The target is coenzyme PQQ synthesis protein D from Thermodesulfobacteriota, or possibly one domain of it: MSWFSKRPPQPTIPRSEALNMVPVRNSGVQATSTPDGLVRLAYPLAIKPWFGRLAEKVNLWDQRPMIKRLELDEMGSFVWDRIDGQRSVRRIAGEFAAHYGLQPREAELSVTAFIKTIGQRGLIGLR

The starting design is an 87-residue minibinder: NFIRQNDYGGADKEMKARLNRLIDLFDKKMEEADTEFKRKLYKSLRKNFQRLVDALDEGADEYDLNKLFDEMRDELERIVEEYKAEQ

The two are predicted to dock like this:
Amino acid sequence: MSWFSKRPPQPTIPRSEALNMVPVRNSGVQATSTPDGLVRLAYPLAIKPWFGRLAEKVNLWDQRPMIKRLELDEMGSFVWDRIDGQRSVRRIAGEFAAHYGLQPREAELSVTAFIKTIGQRGLIGLR
Amino acid sequence: NFIRQNDYGGADKEMKARLNRLIDLFDKKMEEADTEFKRKLYKSLRKNFQRLVDALDEGADEYDLNKLFDEMRDELERIVEEYKAEQ
Repeated sequence: MSWFSKRPPQPTIPRSEALNMVPVRNSGVQATSTPDGLVRLAYPLAIKPWFGRLAEKVNLWDQRPMIKRLELDEMGSFVWDRIDGQRSVRRIAGEFAAHYGLQPREAELSVTAFIKTIGQRGLIGLR
Repeated sequence: NFIRQNDYGGADKEMKARLNRLIDLFDKKMEEADTEFKRKLYKSLRKNFQRLVDALDEGADEYDLNKLFDEMRDELERIVEEYKAEQ
């Protein structure tokens, strides 16, 4: 099988259905906090398997792992802290709305968009 | 978008450095190529690695880069299949 197999990234679910799903942090993501309470995430930058195999054969690619380091803002940190494998996206959005004084629809749009972003980047899964 | 800093540890800078070293190699291999197939292959590699570097300069995330990797694979596979068909 080619290194370039077209396996999809994390499963994609329509936004309207995602509200009932439960996000779970991927185990390869390490989380810490800044002194100001913001979440920092560290995770290996995944190299496509086909590229890794090619680079190894030609011995031209530096094989040292590259670690991506991401800092969330206050709202992102709030959401991340509630990704516990038990809260649905809807419940997280409700807590977000209550905390920031937002209309439920605004909170659902913002939280769902963020969940999609970090899901596409492989930081969480949805069950 | 809830992200304050997308790459505070400099992983994208290191990725660019690794890509640029290979671009330099592809340039040399393209100059040394003695067949049309080799020239076409290294030209494609050089072009696609430059696309990755440009995307990093524009703030591409992992999802964006993966799409570019998929496009590069498809192009490389096409070049190889055309060569096989000519044999």

The site has a strand edge and a helical surface. The binder's N-terminal loop runs along target residues R69 to D73, making backbone hydrogen bonds, and binder F2 nestles among target M75, G76, F96, S110 and F114. The binder's three helices meet a stretch of the target from Y43 to M66 that is rich in hydrophobic residues, and also reach target Q120 and R121.

All structures and changes in binding described here come from computation, not experiment. Each design is compared with the best design so far, and its substitutions are carried forward only if it ranks better.

The first substitution is Y63E, in helix 3 of the binder, where the tyrosine rests against target Q120. The design ranks worse. The glutamate hardly reaches Q120, and the neighbouring binder residues D61 and E62 lose packing against target R121 and Y43. The broad ring probably helps seat this end of the helix in a way that a smaller, charged side chain cannot.

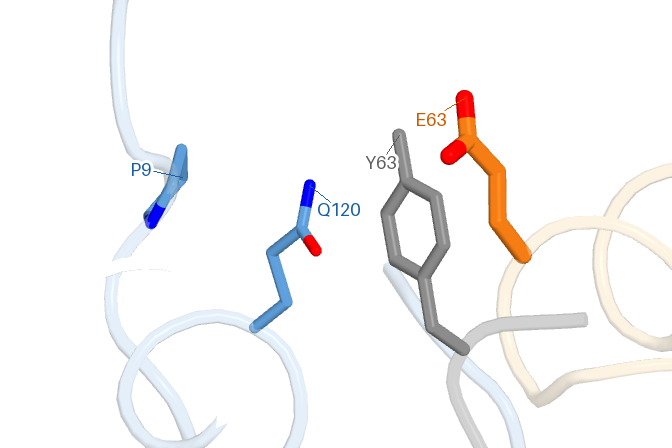
Y63E beside target P9 and Q120, with the old side chain in gray, the new one in orange and target residues in blue. In every panel, a dashed line is a polar contact in that particular model; the text goes by what most predictions agree on, which may be fewer bonds.

In helix 2, L45F replaces a binder leucine that has no persistent contact with the target. This design ranks better and becomes the best so far. The phenylalanine reaches target L54, and although binder F69 loses touch with target W50, the larger ring appears to add useful hydrophobic surface.

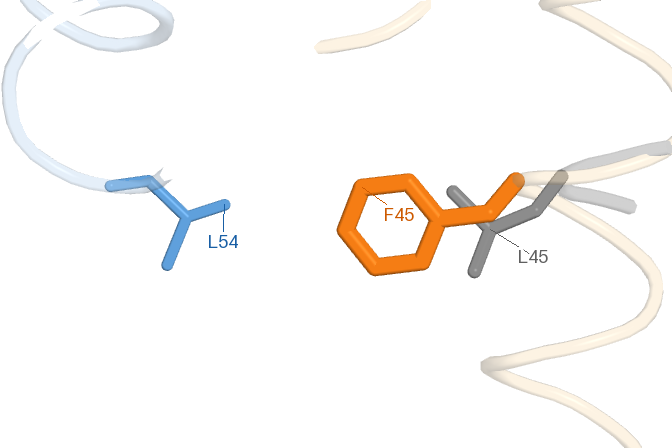
L45F with target L54.

Two substitutions come together next: I3L in the N-terminal loop, where isoleucine packs against target L70, and A11V in helix 1, where alanine lies against target K68. The pair ranks far worse. No reliable bound structure is predicted, so there are no new contacts to interpret. Both changes look conservative, but one removes a β-branched side chain and the other introduces one, and either could be responsible.

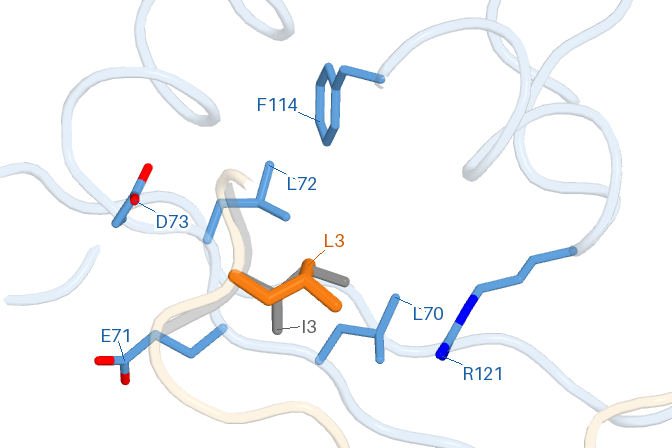
I3L near target L70, E71, L72, D73, F114 and R121.

Y8M alters a loop residue that lies across target R40, R69, L70 and E71 and forms a backbone hydrogen bond with R69. The ranking is essentially unchanged. Methionine keeps all four neighbours and the hydrogen bond, which suggests that neither the ring nor its hydroxyl is required.

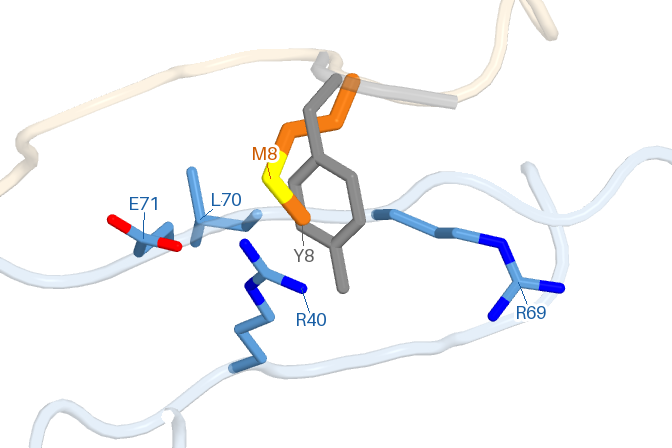
Y8M with target R40, R69, L70 and E71.

In the same loop, N6K is combined with G9E. The asparagine touches target L70 and hydrogen-bonds to R121, while the glycine only grazes R69. The result ranks far worse. Binder K6 gives up the hydrogen bond and brings a positive charge close to R121, and binder E9 lies against R69. Charge repulsion is a plausible cause, as is the loss of glycine's backbone freedom, but this design cannot separate them.

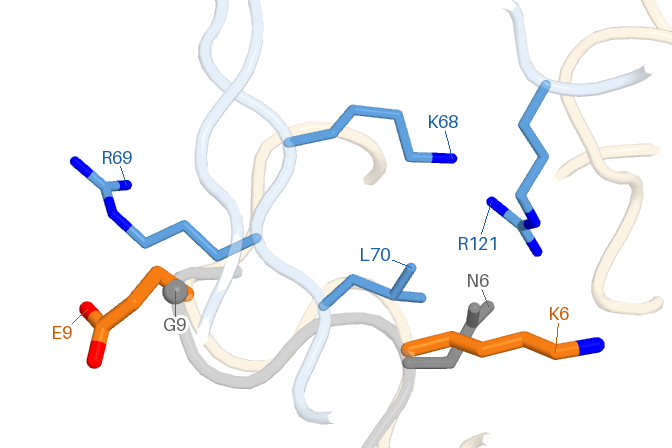
N6K and G9E near target K68, R69, L70 and R121.

R4K and D12N each modify a salt bridge. Binder R4 pairs with target E71, bonds to its backbone and touches L38 and D73; binder D12 pairs with target K68. Together they rank about the same as the best design so far. The lysine loses L38 but preserves both interactions with E71, and the asparagine hydrogen-bonds to K68. Each target charge still has a polar partner, which may explain the tolerance.

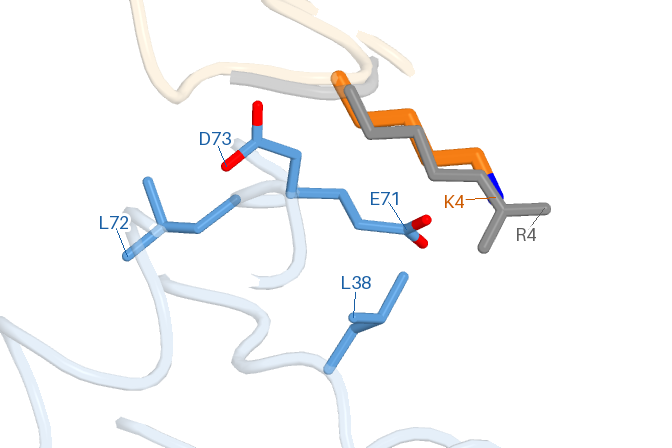
R4K with target L38, E71, L72 and D73.

E77Q removes a charge from helix 3, at a position with no regular target contact. The ranking holds steady. The glutamine finds no lasting partner either, so this charge seems to matter little to the interface.

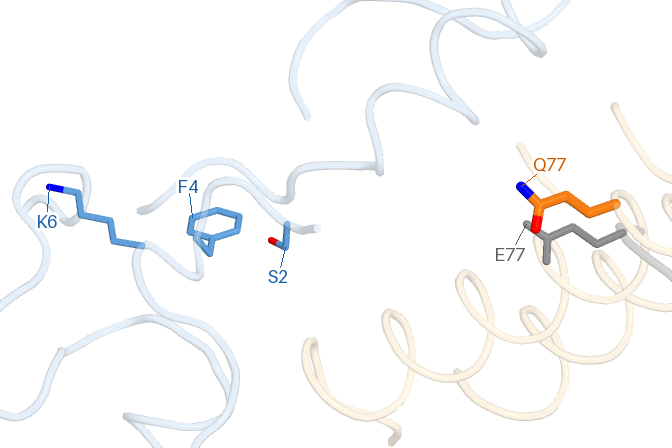
E77Q near target S2, F4 and K6.

The next design pairs L22F with F69G. Binder L22, in helix 1, packs against target L60 and W61, and binder F69, in helix 3, against target K48 and F51. It ranks far worse. F22 keeps its neighbours and adds F51, whereas G69 no longer holds any contact. Glycine both empties a hydrophobic position and tends to destabilize helices, making it the likelier cause, although crowding by F22 cannot be excluded.

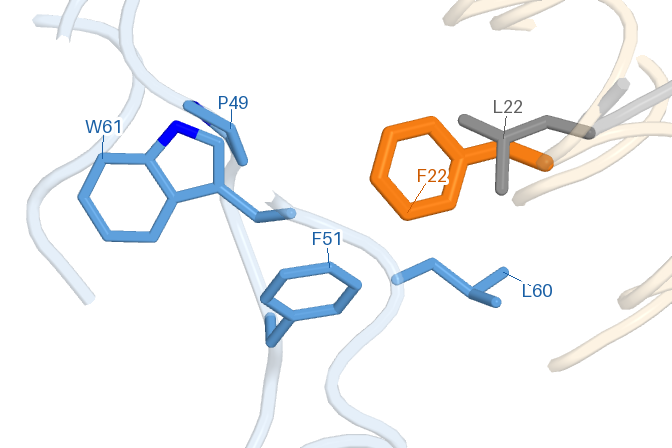
L22F with target P49, F51, L60 and W61.

M15L and L25Y both lie in helix 1, where the methionine touches target L45 and M66 and the leucine touches target L60. This combination ranks better, and both substitutions are kept. L15 packs against W61 and M66, and Y25 spans V58 as well as L60. Binder F69 and M72 also pick up contacts with target W50 and F51, respectively. Fuller coverage of the hydrophobic surface is the likely benefit, though the share of each substitution is unknown.

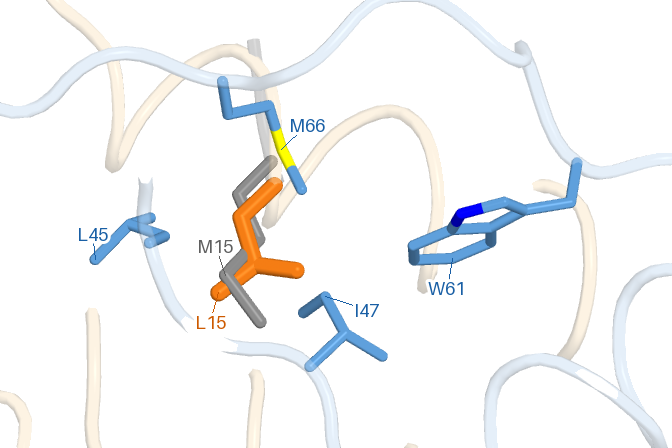
M15L with target L45, I47, W61 and M66.

Y25L, which reverses one of those changes, is now joined by F69D. The tyrosine covers target V58 and L60, and the phenylalanine sits among target K48, W50 and F51. The design ranks worse. L25 retains only L60, while D69 trades its packing for a hydrogen bond to W50, and binder N66 and D70 lose their contacts with K48. One polar bond apparently does not repay the hydrophobic contact lost at the two positions.

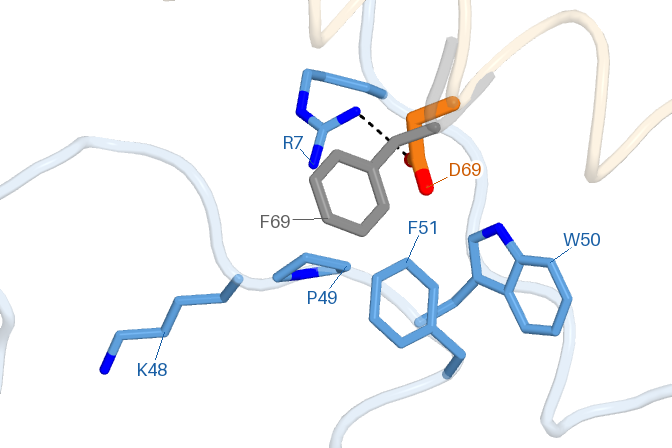
F69D near target R7, K48, P49, W50 and F51.

F45W enlarges the ring that meets target L54. It comes with E62L in helix 3, where the glutamate hydrogen-bonds to target Y43, forms a salt bridge with R121 and touches target L45. The two together rank far worse. The tryptophan still meets L54, but L62 lies against target L45 and A46 with both polar interactions gone. Their loss is the more evident explanation, though the bulk of tryptophan may contribute.

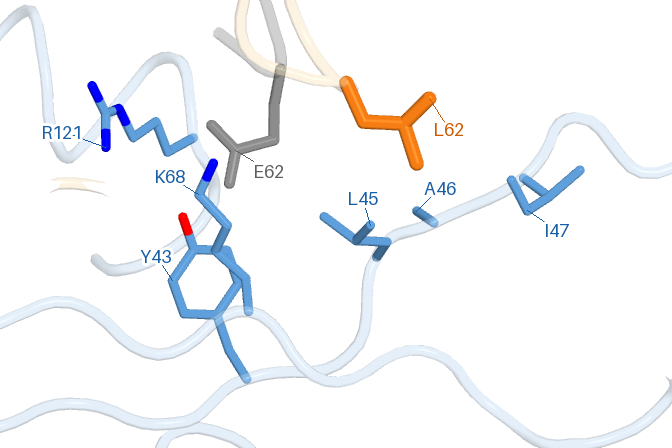
E62L near target Y43, L45, A46, I47, K68 and R121.

Y8N shortens the loop residue that covers target R40 and R69 to E71, and F49L shrinks a helix 2 residue that touches target F51. There is no appreciable change in rank. L49 still reaches F51. N8 only brushes K68 and R69, but binder D7 takes over the backbone hydrogen bond to R69, so the loop seems able to compensate by shifting.

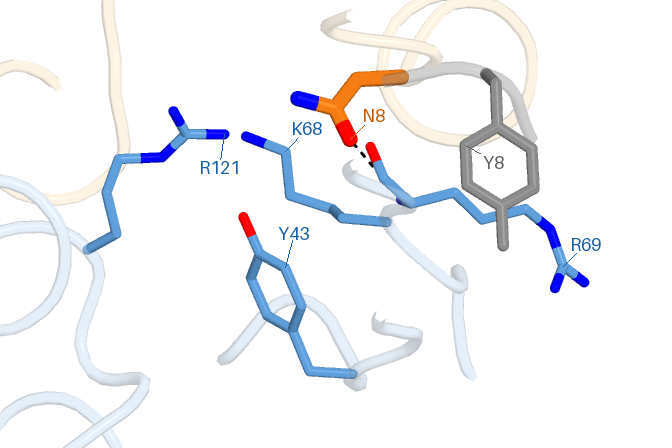
Y8N near target Y43, K68, R69 and R121, with the old binder superimposed on the new pose.

With A11D, a charge replaces the small helix 1 side chain that lies against target K68. This ranks far worse. The aspartate forms a salt bridge with target R69 and a hydrogen bond to the backbone of I67, yet binder N6, D7 and E14 lose contacts with target L70, K68 and M66. Its new bonds probably come at the cost of displacing the surrounding chain. A need for a small residue here would also fit the earlier design containing A11V.

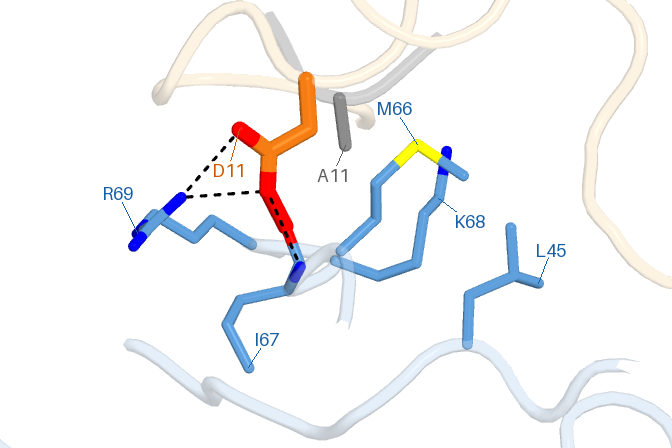
A11D with target L45, M66, I67, K68 and R69.

D7V changes a loop aspartate that rests against target K68. The design ranks far worse than the best so far. The valine makes only glancing contact with E71, and binder Y8 loses both its backbone bond to R69 and its packing on L70. A branched, nonpolar residue may disfavor the loop shape that follows the target strand.

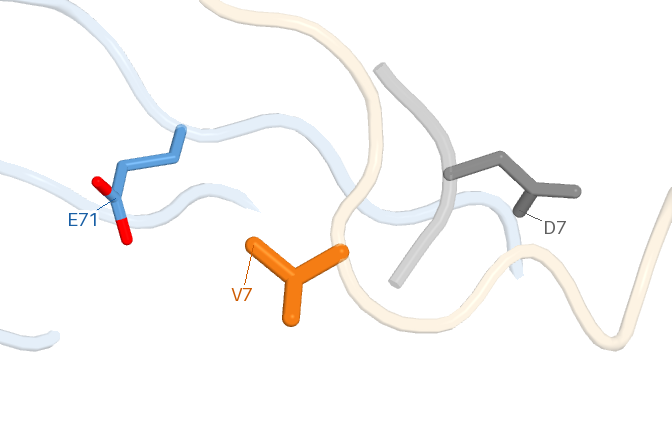
D7V near target E71, with the old binder superimposed on the new pose.

F49L returns, this time with F69L. Binder F49 touches target F51, and binder F69 touches K48, W50 and F51. The pair ranks better and is carried forward. The leucines preserve all of these contacts, while binder L19 gains target F51 and W61, and binder N66 gains a hydrogen bond to the backbone of A46. Smaller hydrophobic side chains may let the helices settle closer to the target. Since F49L was part of a neutral design earlier, F69L may matter more, but neither is tested alone.

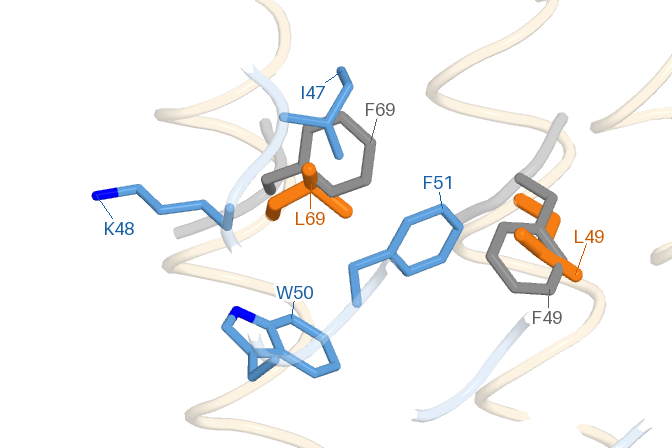
F69L and F49L with target I47, K48, W50 and F51.

In the loop just before helix 3, D61G removes a side chain that lies against target R121. It ranks worse. Glycine makes no stable contact, and the adjacent binder E62 loses its packing against target Y43. The aspartate probably complements the positive charge nearby and may also steady the start of the helix.

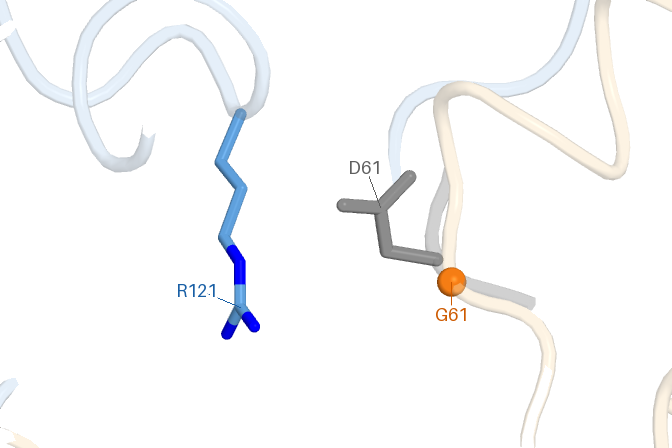
D61G beside target R121.

L15K puts a charged side chain in helix 1, where leucine sits among target L45, W61 and M66. The outcome is a far worse ranking. Lysine keeps L45 and M66 and hydrogen-bonds to the backbone of I67, but loses W61, and the contacts of the N-terminal loop rearrange. Burying a charge is likely to be costly in a spot that accommodates methionine and leucine.

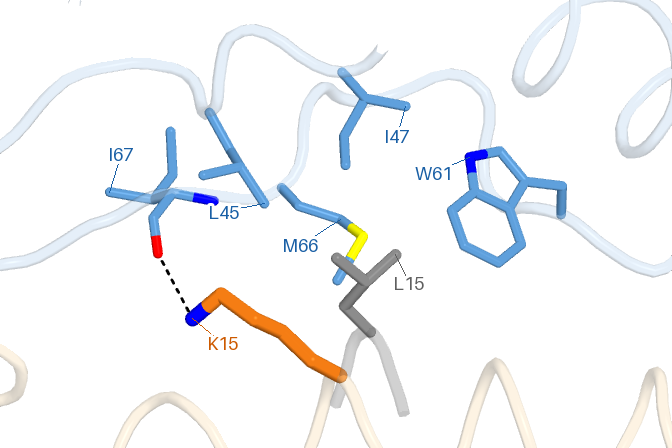
L15K with target L45, I47, W61, M66 and I67.

N66Y replaces a helix 3 asparagine that touches target K48 and hydrogen-bonds to the backbone of A46 and K48. This design ranks worse. Tyrosine lies against both residues but makes neither bond, suggesting that the exposed target backbone is better served by a compact amide than by a large ring.

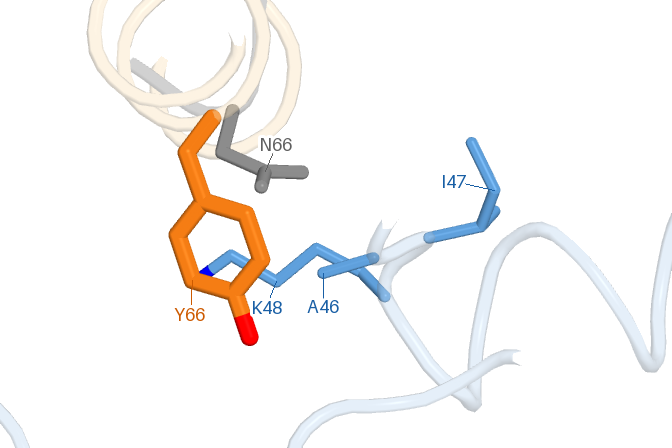
N66Y with target A46, I47 and K48.

The best design overall carries M15L, L25Y, L45F, F49L and F69L. It ranks far better than the start, and its interface is predicted with confidence: NFIRQNDYGGADKELKARLNRLIDYFDKKMEEADTEFKRKLYKSFRKNLQRLVDALDEGADEYDLNKLLDEMRDELERIVEEYKAEQ

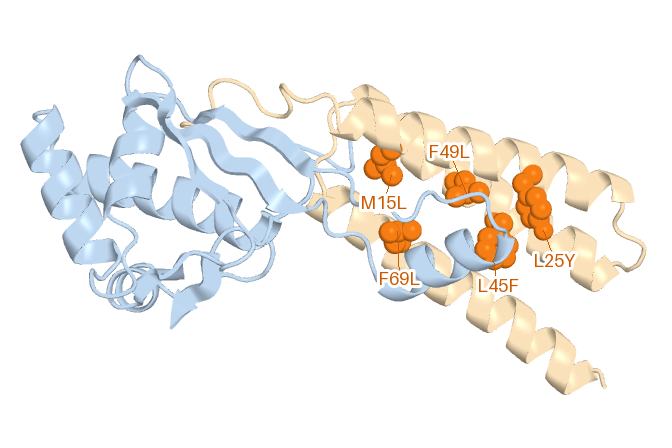
The final complex, with the target in pale blue, the binder in pale orange and side chains that differ from the start as orange spheres.

Against this target, the predictions favor well-fitted nonpolar side chains over the surface formed by target W50, F51, L54, V58, L60, W61 and M66. The preferred set on the binder is leucine at 15, 22, 49 and 69, with aromatic rings at 25 and 45 to reach more distant neighbours. A charge at 15 is best avoided, and designs with glycine or aspartate at 69 also rank worse.

Around that surface, they favor keeping binder D61 and E62 beside target R121, Y63 against Q120, and N66 bonded to the target backbone. Along the strand edge, they favor the original loop with its backbone hydrogen bonds, N6 and D7 in place, and a small alanine at 11. Binder F2 is extensively packed, though its contribution is untested, while positions 4, 8, 12 and 77 tolerate the substitutions tried. An added salt bridge or hydrogen bond is no guarantee of stronger predicted binding when it disturbs the contacts around it.